Designing a nanobody against a UPF0149 family protein

The target, a UPF0149 family protein from a Gammaproteobacteria bacterium: MNYKELEALRKSASDTISIAEYHGNICSYLCCSIDSFDDLLPSEKSDDQSSVSIQVLEFRNALLDLIEETSNALNSSELPFLLLLLNDNESLEKRTTTLSMWCQGFIDGLGLIVSENSSDIGESSMSLLTEIIEDFSQISTLHIQSKENDEEEELAFIELLEYVRVSTELIFEEIKIKI

The starting nanobody: QVQLVESGGGLVQAGGSLRLSCAASGRTDGILSMGWFRQAQGKEREFVATIIWHVGGTYYTNSVKGRFTISRDDATNTVYLQMNSLKPEDTAIYYCAALVSTYDGLTGRFWFRFYWGQGTQVTVSS

Backbone model:
């Protein structure tokens, strides 16, 4: 299921968290070998209600499928791991914004996991996480300087996308075994 | 304000080796990655190799995997490209590039900018 198909399900469920943010958060959980995703998934019920929205259930199931797909890619040497972002036919401004949201989701998830598990994380893994949190925090506040003659900015975006993707794989390999 | 100074280009016979260097100076604490692009005559500039500065991860274009190795020296902010088993199709101008984050104090946001070296010619004769 691609980004726009997931956005349609998100909107039908009246969820306000972007798909990029969800995927970043999912990746942070997978990097830390978290096997319960209830905290990041949309709530099935509100206070004082016994019924569950079919749209919320449909969106939750799509996110569960995304978790499984992402886990398979991260654990495979043959399947590519890719960030779930807007595709190349969208404006650079929109693609950059979704990368920023992805990074925000990732560091928000890491922050919760690290705070709950700090005694279990080794010193070298903490150093790597600190470097990544710092870099991804800068990316999460990124803005585009120019809207015209964007060849240099397009090249910078592509490199930044690979930076985030490869860094996520490195975090996954560095810490998944130690927790 | 990052300046990139390249060296190591030249003429070499097919099957030979060259080592390119690129030293970064100025405000280098914002460097996210450094790497190499190349441009052959009549072709578009293409990616060659990158090293992710803080975490050390590397990636390469497919045509150079197994022949080229990118590495860094943290103490001198220098990146190297070791080019082995060179082929005539590797002939190009090689550009060092650094992706740098810049803080904008007026907006409280970051923006990203490439800085480029002047390029160094690599020529591989058959």
């Amino acid at each position: 299921m691609n980004y726009k198909e997931l956005e349609a399900l998100r909107k039908s469920a009246s969820d306000t968290i972007s798909i990029a943010e969800y995927h970043g958060n999912i990746c942070s959980y997978l990097c830390c070998s978290i096997d319960s995703f209830d905290d990041l998934l949309p709530s099935e019920k509100s206070d004082d209600q016994s019924s569950v929205s079919i749209q919320v259930l449909e969106f939750r199931n799509a996110l569960l499928d995304l978790i499984e797909e992402t886990s398979n890619a991260l654990n495979s040497s043959e399947l590519p791991f890719l960030l779930l972002l807007l595709n190349d036919n969208e404006s650079l401004e929109k693609r950059t914004t979704t990368l920023s949201m992805w990074c925000q989701g990732f560091i928000d998830g890491l922050g919760l996991i690290v705070s709950e598990n700090s005694s279990d994380i080794g010193e070298s893994s903490m150093s790597l996480l600190t470097e990544i949190i710092e870099d991804f925090s800068q990316i999460s506040t990124l803005h585009i300087q120019s809207k015209e003659n964007d060849e240099e900015e397009e090249l910078a975006f592509i490199e930044l996308l690979e930076y985030v993707r490869v860094s996520t794989e490195l975090i996954f390999e560095e810490i998944k075994i130690k927790i | 304000q990052v300046q990139l100074v390249e060296s190591g280009g030249g003429l070499v016979q097919a099957g030979g080796s060259l080592r390119l260097s690129c030293a970064a100076s100025g405000r280098t604490d914002g460097i996210l990655s450094m790497g190499w692009f190349r441009q052959a005559q009549g072709k578009e500039r293409e990616f060659v190799a990158t090293i992710i500065w803080h975490v050390g991860g590397t990636y390469y274009t497919n045509s150079v995997k197994g022949r080229f190795t990118i590495s860094r020296d943290d103490a001198t902010n220098t990146v190297y490209l070791q080019m082995n088993s060179l082929k005539p199709e590797d002939t190009a101008i090689y550009y060092c590039a650094a992706l740098v984050s810049t803080y904008d104090g007026l907006t409280g946001r970051f923006w990203f900018r490439f800085y480029w070296g002047q390029g160094t010619q690599v020529t591989v004769s058959s």

The site is mostly helical. Nonpolar target residues such as Ile139, Leu160, Tyr163 and Val166 lie among acidic ones, including Glu159 and Glu162, and a loop contributes Leu142, His143 and Gln145. All structures and outcomes here are computed, and no binding has been measured. Numbering is sequential along each chain, without an antibody scheme. Swaps are always in the binder, and the residues they contact are the target's. The starting nanobody is the first lead.

1. The first variant changes serine 101 to alanine and tryptophan 111 to threonine, both in CDR3. Ser101 hydrogen-bonds to Gln138, and Trp111 rests against His143 and Gln145. Carrying these swaps, the complex is predicted to be far less stable than with the current lead. No reliable binding arrangement emerges. Losing the hydroxyl, the broad ring or both may be responsible.

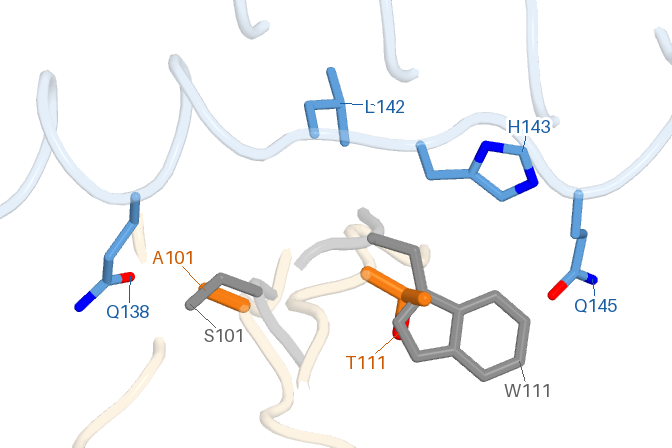
Serine 101 to alanine and tryptophan 111 to threonine near Gln138, His143 and Gln145, with old side chains gray, new ones orange and target residues blue. In every panel, a dashed line is a polar contact in that particular model; the discussion ignores those that don't recur across predictions.

2. Tryptophan 111 to threonine is now paired with phenylalanine 112 to proline. Beside the tryptophan, Phe112 packs against Ile139, Leu142 and Leu160. This variant shows a large loss in predicted affinity. Its placement is again uncertain. Suspicion falls on the shared threonine, though proline could also distort CDR3.

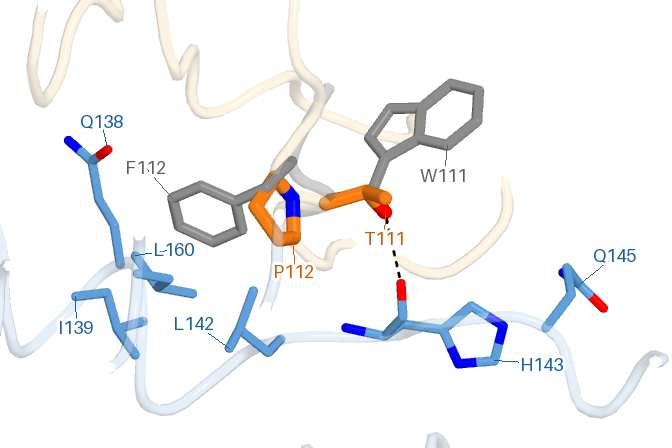
Tryptophan 111 to threonine and phenylalanine 112 to proline, with Ile139, Leu142, His143 and Leu160.

3. This variant combines leucine 32 to serine (CDR1), valine 55 to proline (CDR2) and phenylalanine 110 to arginine (CDR3). Leu32 touches Asp135 and Tyr163, while Val55 meets Leu128, Ile132 and Leu170. Phe110 lies against Gln138 and forms backbone-to-backbone hydrogen bonds with Thr141 and His143. The binder's modelled hold is much weaker. It finds no dependable position, perhaps because nonpolar packing is disturbed in every CDR at once.

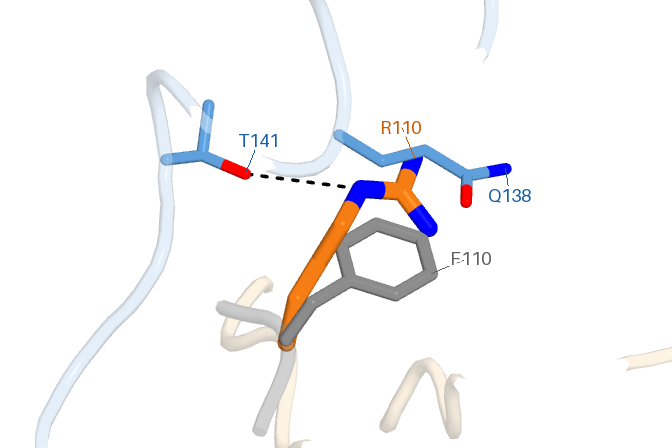
Phenylalanine 110 to arginine, with Gln138 and Thr141.

4. Next come arginine 109 to glycine and phenylalanine 110 to tyrosine. Arg109 leans on Thr141 and His143, next to the backbone pairing at 110. The complex is predicted to be more stable, and this variant becomes the current lead. Gly109 only grazes the target, Tyr110 preserves the phenylalanine's contacts, and the binder's Thr107 now reaches His143. Glycine may let the loop settle closer, but the swaps cannot be credited separately.

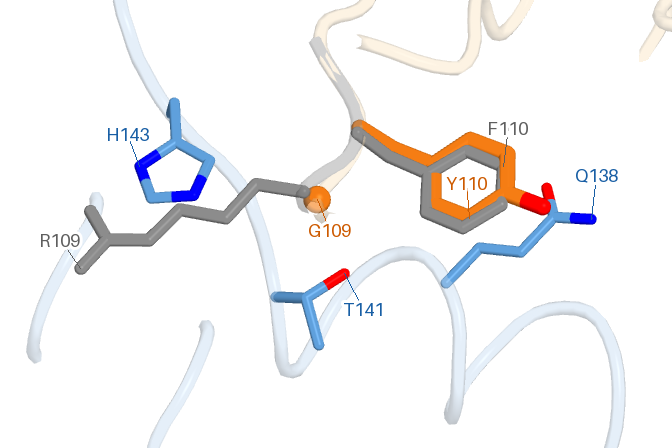
Arginine 109 to glycine and phenylalanine 110 to tyrosine, with Gln138, Thr141 and His143.

5. The swaps are tyrosine 59 to phenylalanine (CDR2), phenylalanine 112 to glutamate and phenylalanine 114 to tryptophan (CDR3). Tyr59 hydrogen-bonds to Glu159, Phe112 covers the nonpolar patch around Leu160, and Phe114 touches Leu155, Ala156 and Glu159. Predicted affinity falls. The binder docks differently, with Phe59 near Ile132 and Tyr163, Trp114 on Leu170, and Glu112 forming a salt bridge with Arg165 close to the like-charged Glu169. A carboxylate probably suits the original patch poorly.

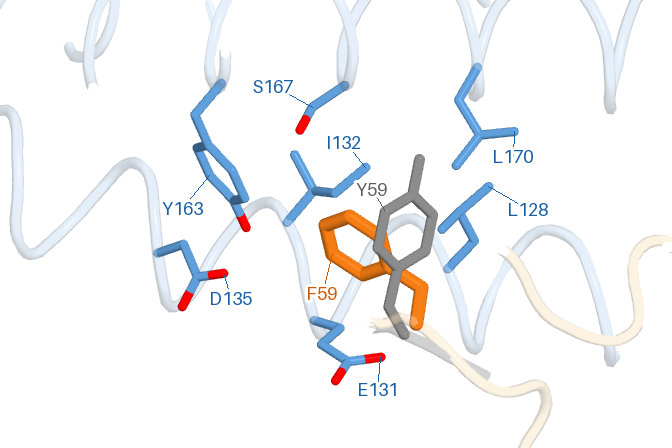
Tyrosine 59 to phenylalanine near Leu128, Ile132, Tyr163 and Leu170, with the old binder laid onto the new pose.

6. This variant changes only isoleucine 52 to phenylalanine, at a CDR2 position touching Tyr163 and Val166. The modelled hold is stronger, and the swap joins the current lead. Phe52 lies against Glu159, Glu162 and Tyr163, and the binder's Val55 also reaches Tyr163. The larger, flat ring likely covers this helix face better.

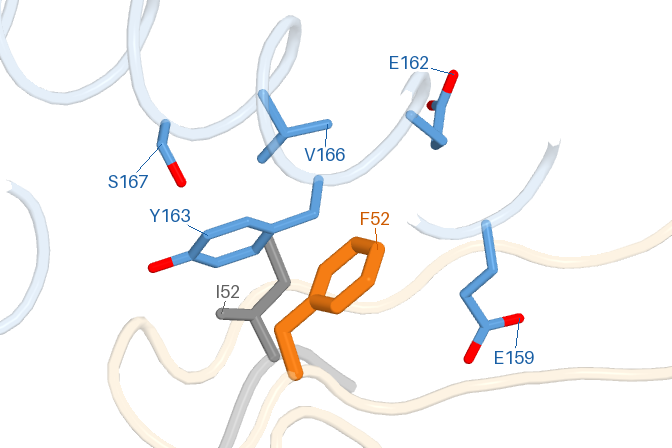
Isoleucine 52 to phenylalanine, with Glu159, Glu162, Tyr163 and Val166.

7. Leucine 99 to proline alters a CDR3 residue seated against Ala156, Glu159 and Leu160. The complex is predicted to be far less stable. Pro99 makes no lasting contact, and the binder's Tyr59 loses its hydrogen bond to Glu159. Leucine apparently fills a space that proline cannot reach, and proline may also strain the backbone.

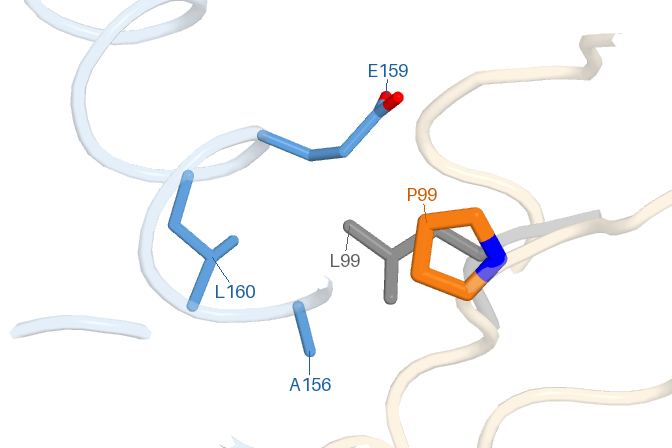
Leucine 99 to proline, with Ala156, Glu159 and Leu160.

8. This variant carries threonine 50 to leucine and glycine 57 to proline in CDR2, plus serine 101 to leucine. Thr50 hydrogen-bonds to Glu159 and Ser101 to Gln138, while Gly57 has no regular partner. The result is a gain in predicted affinity, and all three swaps enter the current lead. Leu50 packs against Glu159, Pro57 against Val166 and Leu101 against Ile139. The binder's Tyr59 shifts its hydrogen bond from Glu159 to Glu162. Together, the added packing seems to outweigh the lost polar bonds.

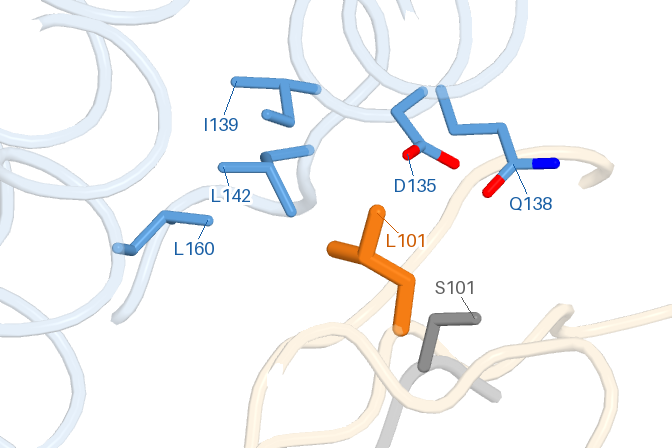
Serine 101 to leucine, with Gln138, Ile139, Leu142 and Leu160.

9. Here the swaps are tyrosine 59 to phenylalanine, tyrosine 110 to alanine and phenylalanine 112 to asparagine. The tyrosines hydrogen-bond to Glu162 and Gln138 respectively, and Phe112 now spans Leu142, Gln145, Ala156, Phe157 and Leu160. The modelled hold is weaker. Phe59 scarcely meets the target, Ala110 keeps the backbone pairing, and Asn112 retains Leu142 and Leu160 while bonding to Ala156's backbone. The missing hydroxyl at 59 is a plausible cause, though it is not isolated.

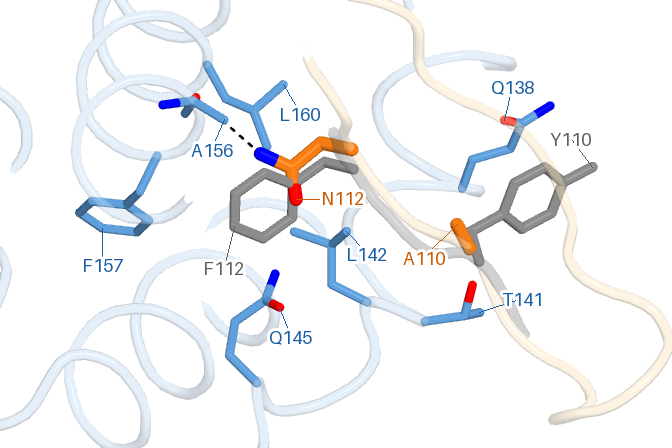
Tyrosine 110 to alanine and phenylalanine 112 to asparagine, with Gln138, Leu142, Ala156 and Leu160.

10. Threonine 107 to asparagine replaces a CDR3 residue that packs against and hydrogen-bonds to His143. The predicted complex is about as stable as that of the current lead, which stays. Asn107 only brushes His143, but the backbone of the binder's Gly108 gains a hydrogen bond to it, possibly compensating.

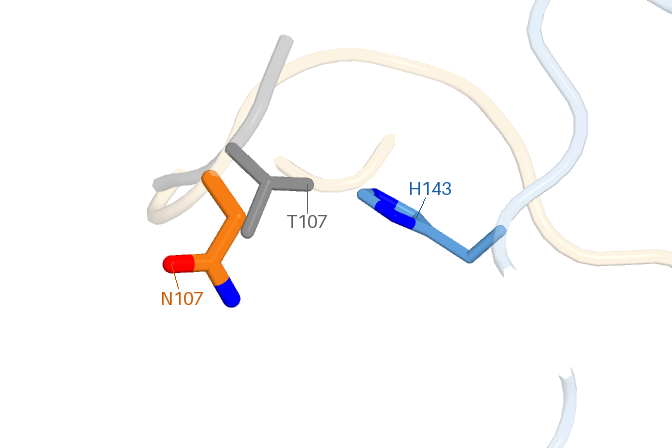
Threonine 107 to asparagine, with His143.

11. Serine 33 to glycine, in CDR1, accompanies leucine 99 to tryptophan. Ser33 hydrogen-bonds to Glu159, which Leu99 also touches. Predicted affinity drops sharply. Gly33 loses the bond, Trp99 misses Leu160, and the binder's Leu50 and Phe52 come away from Glu159. An oversized ring may wedge the surfaces apart, with the lost bond perhaps adding to the cost.

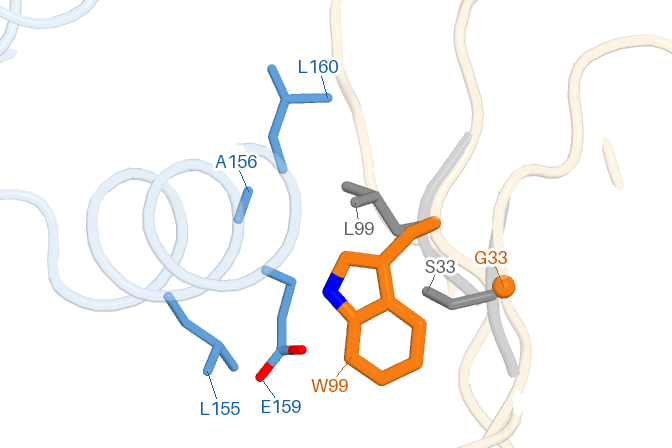
Leucine 99 to tryptophan and serine 33 to glycine, with Ala156, Glu159 and Leu160.

12. This variant makes three CDR3 swaps: leucine 99 to phenylalanine, leucine 101 to phenylalanine and tyrosine 110 to phenylalanine. The old residues contact the Ala156 to Leu160 stretch, Ile139 and Gln138 respectively. The modelled hold is much weaker. Phe99 keeps leucine's partners and Phe101 adds Leu142 and Leu160, but Phe110 lacks the hydrogen bonds to Gln138 and Thr141, and the binder's Trp111 leaves His143. Crowding by the new rings may displace the loop.

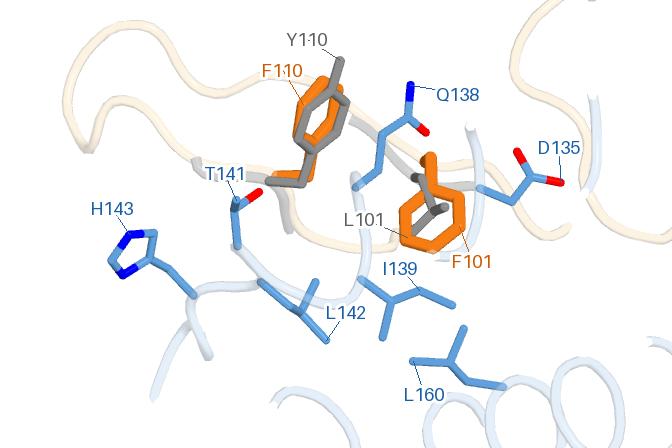
Leucine 101 to phenylalanine and tyrosine 110 to phenylalanine, with Gln138, Ile139, Leu142 and Leu160.

13. Tyrosine 110 to threonine, made alone, removes the ring lying on Gln138. The predicted stability of the complex is essentially unchanged, and the current lead stays. Thr110 keeps the backbone pairing, touches Leu142, and hydrogen-bonds to Thr141 and the backbone of Gln138. The main chain seems to matter more here than the ring.

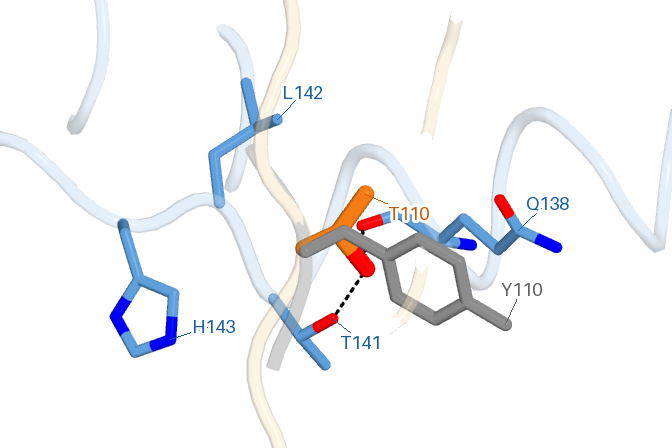
Tyrosine 110 to threonine, with Gln138, Thr141, Leu142 and His143.

14. This variant combines leucine 32 to phenylalanine, leucine 99 to aspartate and glycine 109 to proline. Leu32 touches Asp135 and Tyr163, Leu99 sits by Glu159 and Leu160, and Gly109 skims Thr141 and His143. There is a large loss in predicted affinity. Phe32 trades Asp135 for Leu160, Pro109 meets Thr141, and Asp99 loses Leu160 while placing its negative charge near Glu159. Repulsion is a likely contributor.

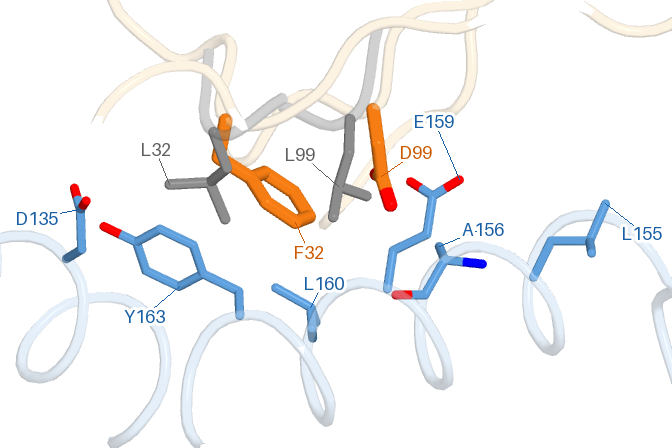
Leucine 32 to phenylalanine and leucine 99 to aspartate, with Asp135, Glu159, Leu160 and Tyr163.

15. The swaps are proline 57 to valine, aspartate 104 to isoleucine (CDR3) and phenylalanine 112 to threonine. Pro57 touches Val166, Asp104 touches His143, and Phe112 spreads over the patch around Leu142 and Leu160. The modelled hold is about the same, so the current lead stays. Val57 and Ile104 keep those partners, Thr112 still reaches both leucines, and the binder's His54 gains a hydrogen bond to Asp135. The ring at 112 appears dispensable, unless the other swaps offset its loss.

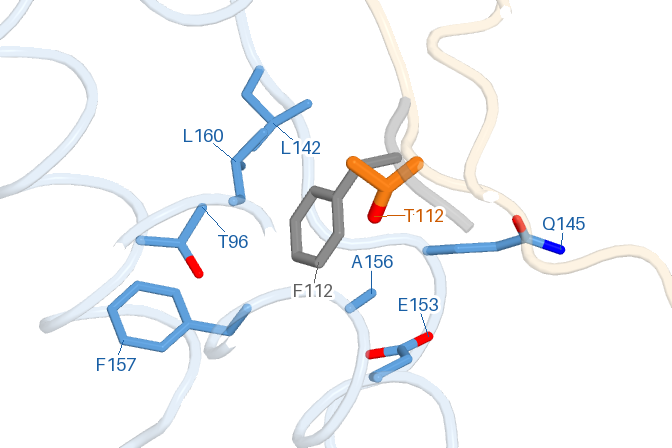
Phenylalanine 112 to threonine, with Leu142, Ala156, Phe157 and Leu160.

The best design is variant 8, which adds Leu50, Pro57 and Leu101 to the earlier Phe52, Gly109 and Tyr110. It is predicted to bind far better than the start, with a confidently modelled interface.

Its sequence: QVQLVESGGGLVQAGGSLRLSCAASGRTDGILSMGWFRQAQGKEREFVALIFWHVGPTYYTNSVKGRFTISRDDATNTVYLQMNSLKPEDTAIYYCAALVLTYDGLTGGYWFRFYWGQGTQVTVSS

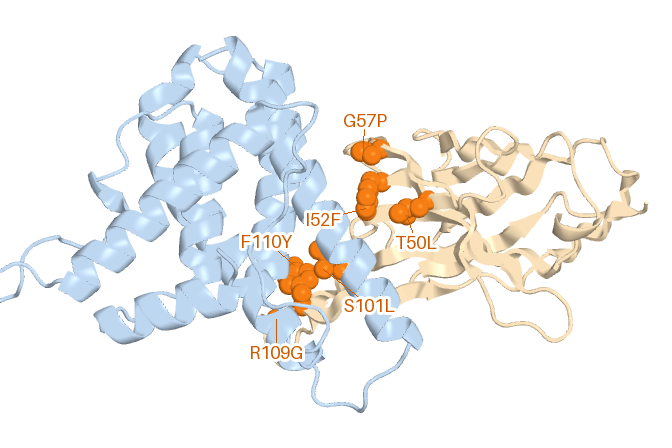
The final complex, with the target pale blue, the binder pale orange and side chains that differ from the start as orange spheres.

The predictions favor a binder that covers the helix around the target's Glu159 with well-fitted nonpolar side chains. Phenylalanine at binder position 52 and leucine at 99 have the clearest support. Leucines at 50 and 101 and proline at 57 help as a group. Ser33 and Tyr59 supply hydroxyls to the target's Glu159 and Glu162, and every variant lacking either does worse, though always alongside other swaps.

At the target's loop, the predictions favor backbone pairing from position 110, where tyrosine or threonine serves, and probably tryptophan at 111. Position 107 tolerates asparagine, and 112 seems to need an uncharged side chain reaching the target's Leu142 and Leu160. The clearest thing to avoid is proline at 99. Aromatic rings or aspartate at 99, and proline or glutamate at 112, also appear only in variants predicted to bind less well.